User: My target is a bacterial protein with a putative pyridoxamine 5'-phosphate oxidase domain.

Target sequence: MASPSDRFRQIISYALVTGRDAHGKPTLGAVTSARARVQPSRRLIRDAGGNEHLASHVIYTDAPLTLLHRLWLPGEDTSDFNRARRPVAVDELVDGAGMVRFRKVWL

Starting minibinder: SIYFPGGGSLSPEDAEDLKMYIDRVKASKNPDVRQFYGMLILIILHDNLGFNPEYEEEDEVDDENFTEEQKEIIREGMKLVREVKKEEDNQ

Folding the sequences together gives this model.
């Protein structure tokens, strides 16, 4: 069986929020790269606080992304922490055997 | 429309995977399994013809680039992706 991650042919980068600075802005940990599939979106998505957002992208990846991560799309400057994108929602997808897990990330 | 040098039928890999993923969606009543394989179908169809289920006006398989057998499989995949999306929306 071919691995589903063979379909993820783009590269994203992500970093975990590690805290906040004196002004309340998130600080980020180490930047990691991962294979992903990035697709455009215009779907209304409800975030964890119940607010609706018009998603600009949906991302499929086996990277362990959470709402506590920030991410950069392919080609974006990872040294620019101010432009790192905040996930609106993250869903987990598994196969029938429970062995393969994907994240479906809405931006 | 844009010029497509090489315009294309599905690669053997894509065709085989698409058939397999379609079969797995159809064989399962488990929403997690259906969503998992539905996502893989969507990736193949987006790669090959730009299919996006959020844009209902883009469902047409308008192309002589595919054999009739391939068009039938593509239509089945599109149908299942939309079916799975509707199931997700109702959860």
């Amino acid at each position: 069986m071919a691995s589903p991650s063979d379909r993820f042919r783009q590269i994203i980068s992500y970093a975990l929020v590690t805290g906040r600075d004196a002004h309340g802005k998130p600080t980020l940990g180490a930047v990691t790269s991962a294979r992903a599939r990035v697709q455009p979106s215009r779907r209304l998505i409800r975030d964890a606080g119940g607010n609706e957002h018009l998603a600009s992208h949906v991302i499929y990846t086996d990277a362990p992304l959470t709402l506590l991560h920030r991410l950069w799309l392919p080609g974006e400057d990872t040294s620019d922490f101010n432009r790192a994108r905040r996930p609106v929602a993250v869903d987990e997808l598994v196969d029938g055997a429970g062995m393969v897990r994907f994240r479906k990330v809405w931006l | 429309s844009i010029y497509f040098p090489g315009g294309g039928s599905l690669s053997p890999e894509d065709a085989e995977d698409l058939k397999m993923y379609i079969d797995r969606v159809k064989a399962s009543k488990n929403p997690d399994v259906r969503q998992f394989y539905g996502m893989l179908i969507l990736i193949i169809l987006h790669d090959n013809l730009g299919f996006n289920p959020e844009y209902e006006e883009e469902d047409e398989v308008d192309d002589e680039n595919f054999t009739e057998e391939q068009k039938e499989i593509i239509r089945e995949g599109m149908k299942l992706v939309r079916e799975v999306k509707k199931e997700e929306d109702n959860q």

How does this design sit?

Advisor: Mainly on its second helix. Binder Phe36 and Met39 cover a hydrophobic patch around target Leu93 and Phe102, while binder Ile43 lies against target Arg7, Phe8 and Arg37. Salt bridges join binder Asp14 and Asp17 to target Arg7, binder Asp47 to target Arg37, and the third helix to target Arg43 and Lys104.

All structures and effects here come from comparing computed models, not from measurements.

User: Would K85M help or hurt the interaction?

Advisor: Neither, really, in the prediction. Methionine removes a positive charge near target Arg43 but hardly reaches that residue. The starting design remains the parent, the best so far, on which each round builds.

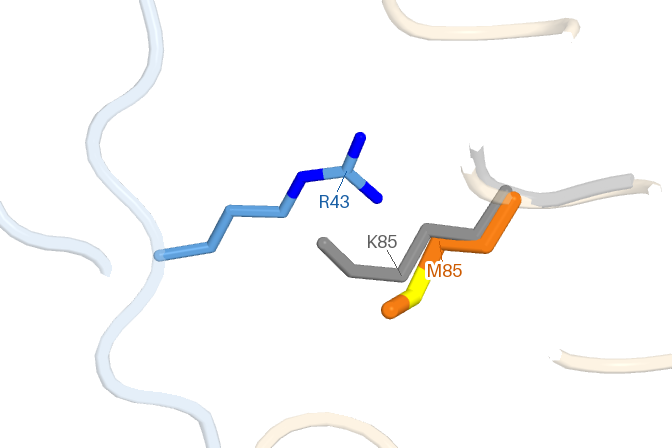
K85M beside target Arg43, with the old side chain gray, the new one orange and target residues blue. Each close-up shows one of several predicted models, with close polar atoms joined by dashes; some don't hold up in repeat predictions, and the text doesn't count them.

User: What does L42N do to affinity?

Advisor: It raises predicted affinity and gives us a new parent. Leucine and asparagine both only graze target Gln39 and Tyr60, and packing elsewhere shifts both ways, so the contacts don't explain the gain.

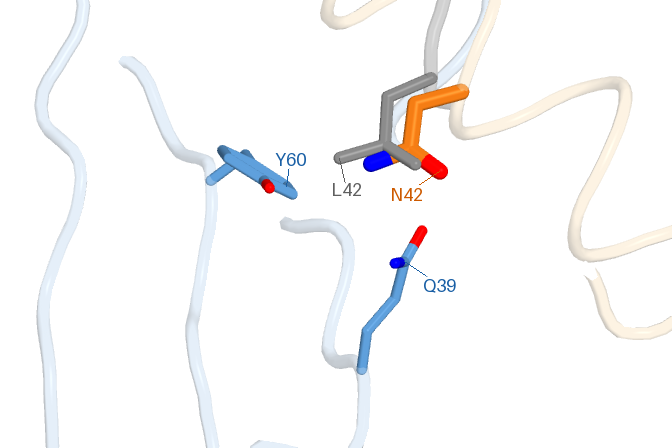
L42N near target Gln39 and Tyr60.

User: Choose one label for F36I+N48S+K85E: beneficial, detrimental, or neutral.

Advisor: Beneficial, as modelled, and all three join the parent. Binder Glu85 gains a salt bridge to target Arg43. The smaller Ile36 keeps target Phe102 but gives up target Pro4 and Val100, while binder position 48 has no lasting contact either way. Binder Asn42 now hydrogen-bonds to target Tyr60. The charge pairing plausibly helps, but no replacement can be credited alone.

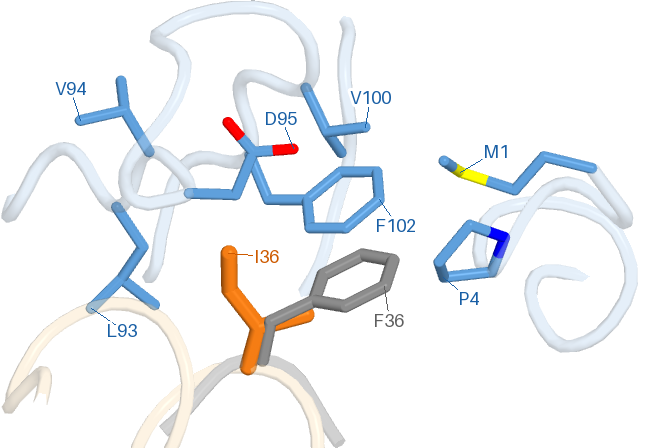
F36I among target Pro4, Val100 and Phe102.

User: Before I order D17Y+I43E+E85F, does it hurt binding or not?

Advisor: Predicted binding suffers badly. The parent's Asp17 and Glu85 pair with target Arg7 and Arg43, and its Ile43 supplies packing. Losing these together may be too much, but the variant cannot be placed reliably, so its contacts are unknown.

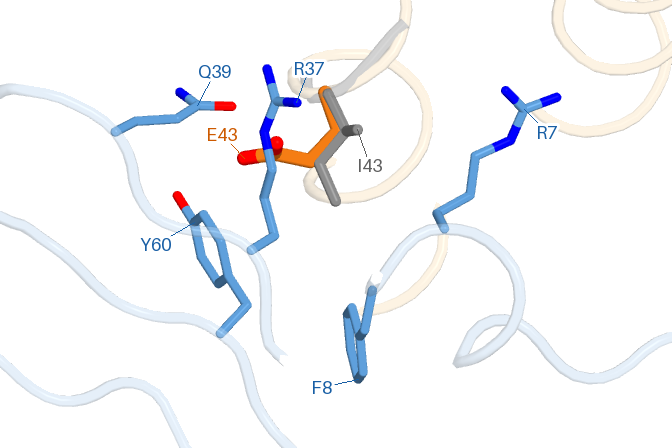
I43E laid onto the parent's pose, near target Arg7, Phe8 and Arg37.

User: Does I43W make a better or a worse binder?

Advisor: A far worse one, by prediction. Tryptophan keeps target Arg7 and Arg37 and adds target Pro4, Phe8 and Tyr60, but binder Met39 loses target Phe8. The large ring may disturb its neighbours' fit despite touching more itself.

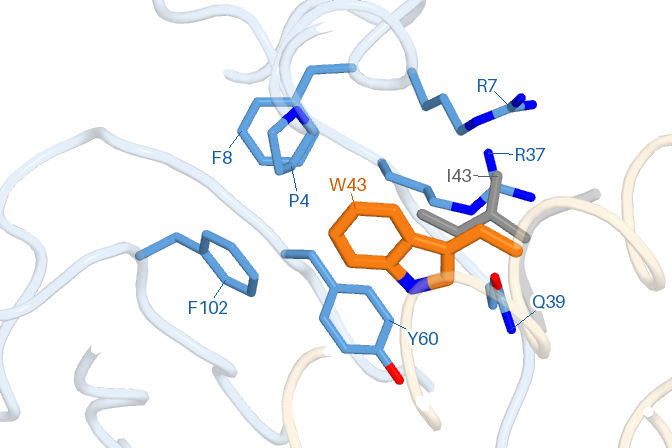
I43W among target Pro4, Arg7, Phe8, Arg37 and Tyr60.

User: Would D47N help or hurt?

Advisor: It is predicted to hurt greatly. The salt bridge to target Arg37 becomes a hydrogen bond. Asparagine is about the size of aspartate, which suggests that the negative charge is what counts.

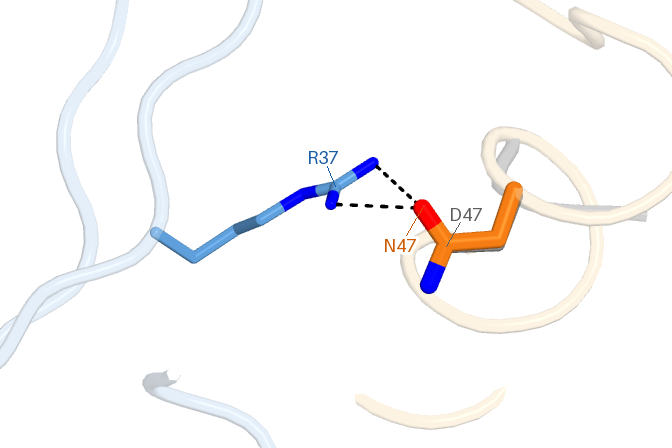
D47N beside target Arg37.

User: What does I36F+I43S+Y55E do to affinity?

Advisor: It sharply reduces expected affinity. Binder Phe36 spreads over more of the hydrophobic patch, and Ser43 still meets target Arg7 and Arg37, though with less nonpolar surface. Binder Glu55 loses the tyrosine's packing against target Arg42. Their separate costs are unknown.

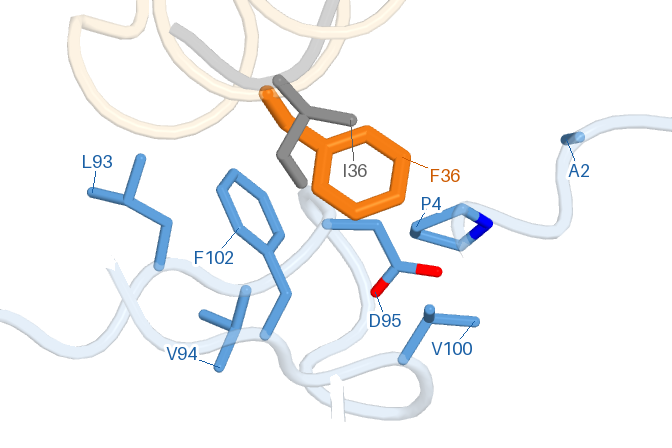
I36F among target Pro4, Val94, Asp95, Val100 and Phe102.

User: Is N42L+D47S+R75K beneficial, detrimental, or neutral?

Advisor: Strongly detrimental in the model. Binder Leu42 loses the hydrogen bond to target Tyr60, and Ser47 loses the salt bridge to target Arg37. Binder position 75 has no stable contact before or after. The earlier single replacements at 42 and 47 suggest that both contribute.

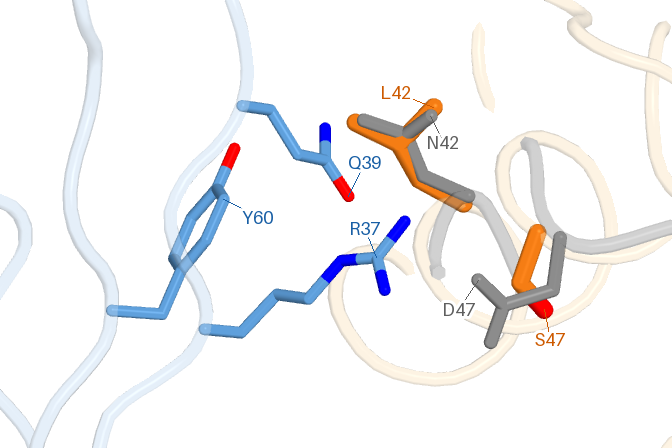
N42L and D47S near target Arg37, Gln39 and Tyr60.

User: Before K79R goes on the order sheet, does it hurt binding or not?

Advisor: Predicted binding suffers. Neither side chain holds a contact with the target. Binder Tyr3 and Asp32 lose their packing against target Pro40 and Asp95, but the link to this replacement is unclear.

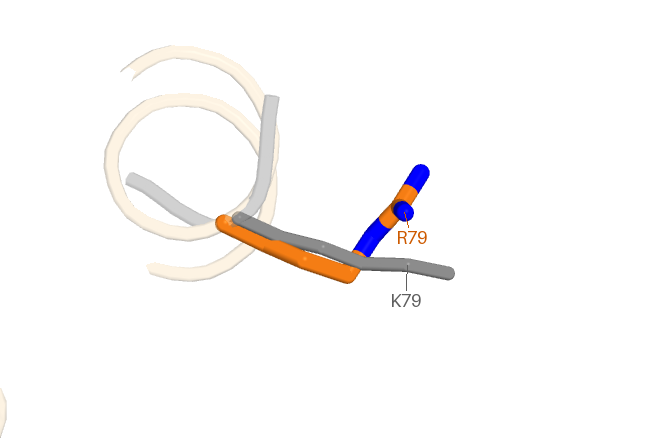
K79R, with no target residue close enough to draw.

User: Is the binder better or worse with Y3R+L40Y+I43M?

Advisor: Much worse, as computed. Binder Arg3 loses target Pro40, Tyr40 trades target Arg7 for Phe102, and Met43 adds target Phe8 and Tyr60. Target Arg7 also swaps its salt bridge from binder Asp17 to Asp47. That rearrangement may be costly, though no single cause is isolated.

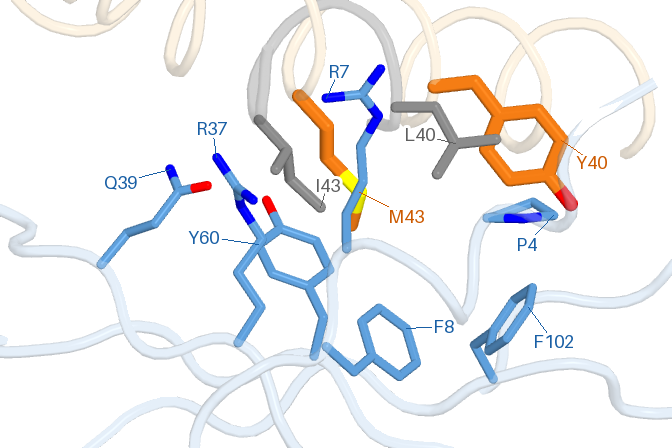
I43M and L40Y near target Arg7, Phe8, Tyr60 and Phe102.

User: Would Q35D+I36W+H46S help or hurt?

Advisor: Hurt, and heavily, in the prediction. Binder Asp35 largely loses the glutamine's contact with target Leu93, while Trp36 adds target Pro4 and Arg101. Binder Ser46 keeps a hydrogen bond to target Arg37 but leaves target Gln39. Lost packing, added bulk or both could be responsible.

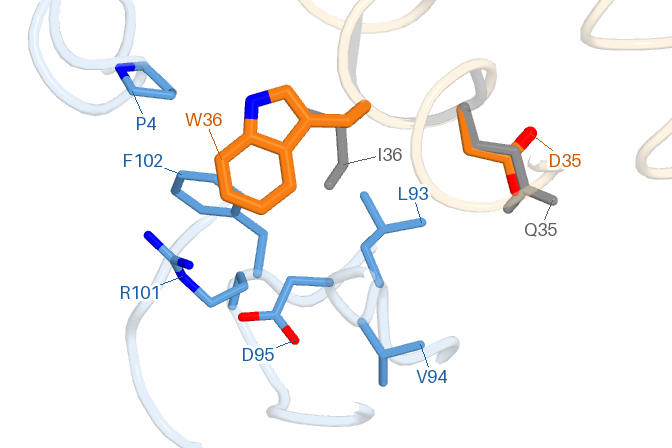
I36W and Q35D near target Pro4, Leu93, Arg101 and Phe102.

User: What does D17E do to affinity?

Advisor: It reduces modelled affinity. The salt bridge to target Arg7 survives, but binder Ile2, Tyr3 and Asp32 lose contacts. Perhaps the longer acid keeps its pairing by shifting the binder.

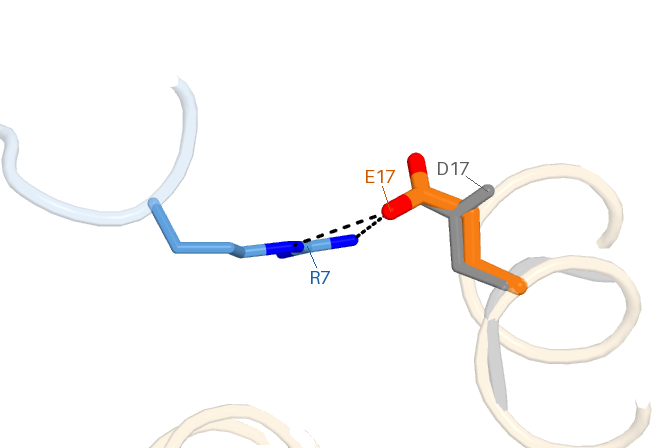
D17E beside target Arg7.

User: Choose a label for Q35M: beneficial, detrimental, or neutral.

Advisor: Detrimental, by prediction. Both side chains rest against target Leu93, so the local contact offers no explanation. Elsewhere, some packing disappears and binder Glu88 approaches target Asp91, possibly adding repulsion.

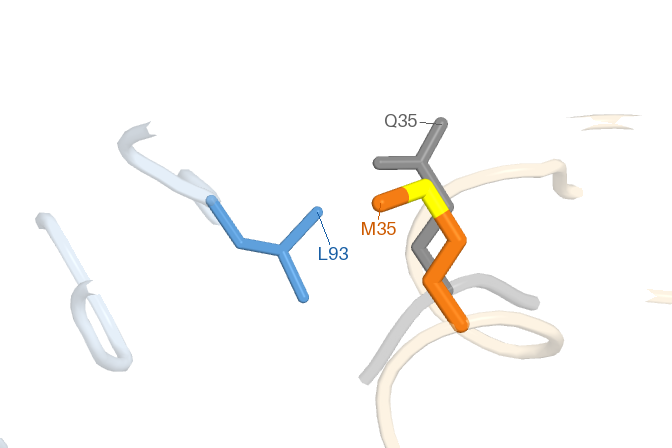
Q35M beside target Leu93.

User: Before I order I43D, does it hurt binding or not?

Advisor: Expected binding drops steeply. Aspartate forms salt bridges with target Arg7 and Arg37, where isoleucine simply packs, but binder Asn42 loses its hydrogen bond to target Tyr60. Stripping water from a charge here may cost more than the bridges repay. Together with I43W, this suggests a site suited to a medium-sized hydrophobic side chain.

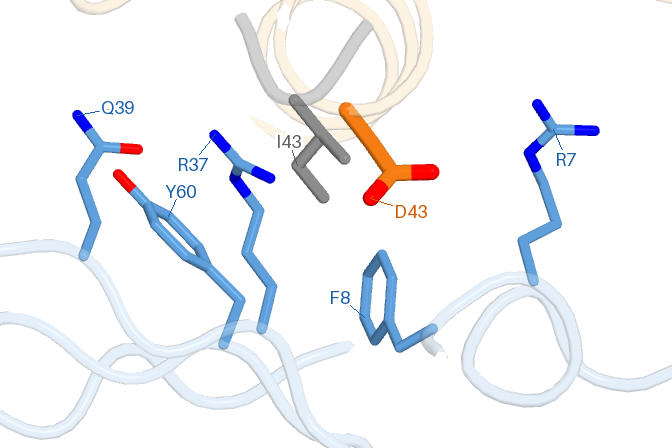
I43D among target Arg7, Phe8, Arg37 and Tyr60.

User: Does Y21F+I36M+E54A make a better or a worse binder?

Advisor: A far worse one in the model. Binder Phe21 loses a glancing contact with target Arg7, and Met36 adds target Pro4. Binder Ala54 gives up hydrogen bonds to target Ser41 and the backbone of target Arg42, a plausible cause that this round cannot isolate.

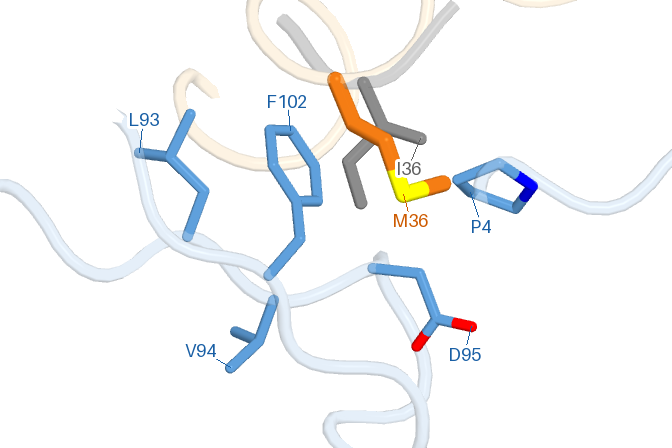
I36M near target Pro4 and Phe102.

User: Would D14T+I43D+Y55E help or hurt?

Advisor: It is predicted to hurt severely. The binder docks differently, with Thr14 and Glu55 no longer holding target Arg7 and Arg42. Binder Asp43 leaves the isoleucine's site and pairs with target Arg43 and Lys104. I43D is already very costly alone, so the others' share is uncertain.

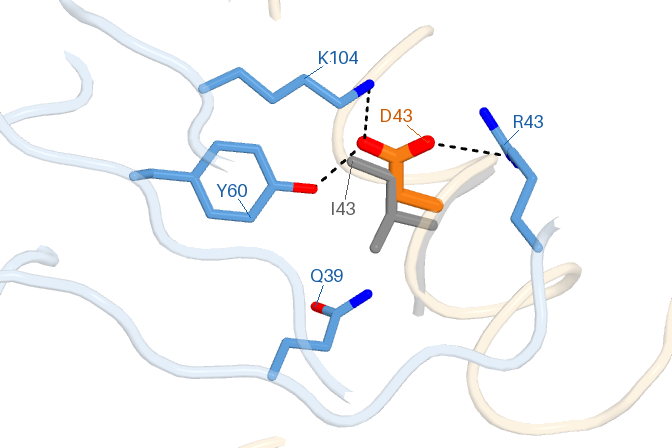
I43D with the parent laid onto the new pose, near target Gln39, Arg43, Tyr60 and Lys104.

User: What does D32V do to affinity?

Advisor: It raises predicted affinity, and the variant becomes the parent. Aspartate lies against target Val94 and Asp95, whereas valine meets target Leu93 and Asp95. Removing an acid beside another acid while adding nonpolar packing probably helps. Binder Ile36 also gains target Pro4, and binder His46 gains target Pro40 while losing its hydrogen bond to target Arg37.

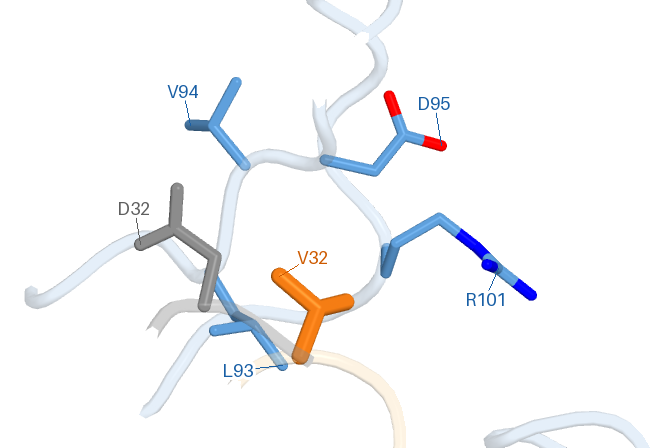
D32V near target Leu93, Val94 and Asp95.

User: Which design is best overall?

Advisor: The one carrying D32V+F36I+L42N+N48S+K85E, predicted to be far better than the start, with a confidently modelled interface.

Final sequence: SIYFPGGGSLSPEDAEDLKMYIDRVKASKNPVVRQIYGMLINIILHDSLGFNPEYEEEDEVDDENFTEEQKEIIREGMKLVREVEKEEDNQ

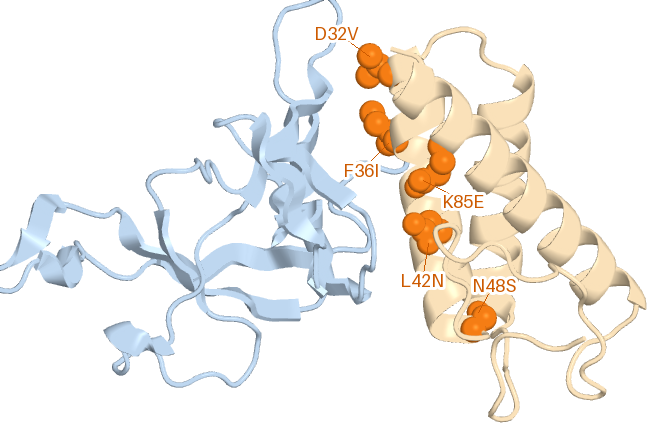
The final complex, with the target pale blue, the binder pale orange and side chains that differ from the start as orange spheres.

User: What does this target want from a binder?

Advisor: The predictions favor a nonpolar helical face bordered by acids. Binder Val32, Ile36, Met39 and Leu40 cover the patch formed by target Pro4, Phe8, Leu93 and Phe102. Binder position 43 favors isoleucine, even though it lies against two target arginines.

Around that face, the models pair binder Asp14 and Asp17 with target Arg7, Asp47 with target Arg37, Glu85 and Asp89 with target Arg43, and Glu88 with target Lys104. They also favor binder Asn42 by target Tyr60 and Gln35 by target Leu93. Binder Glu54 and Tyr55 hold the target loop at Ser41 and Arg42, though they are only ever changed in combination.

The predictions argue against a bulky ring or an acid at binder position 43, neutralizing Asp47, lengthening Asp17, or keeping an acid at 32. Extra contacts or salt bridges at one position do not ensure a better predicted interface.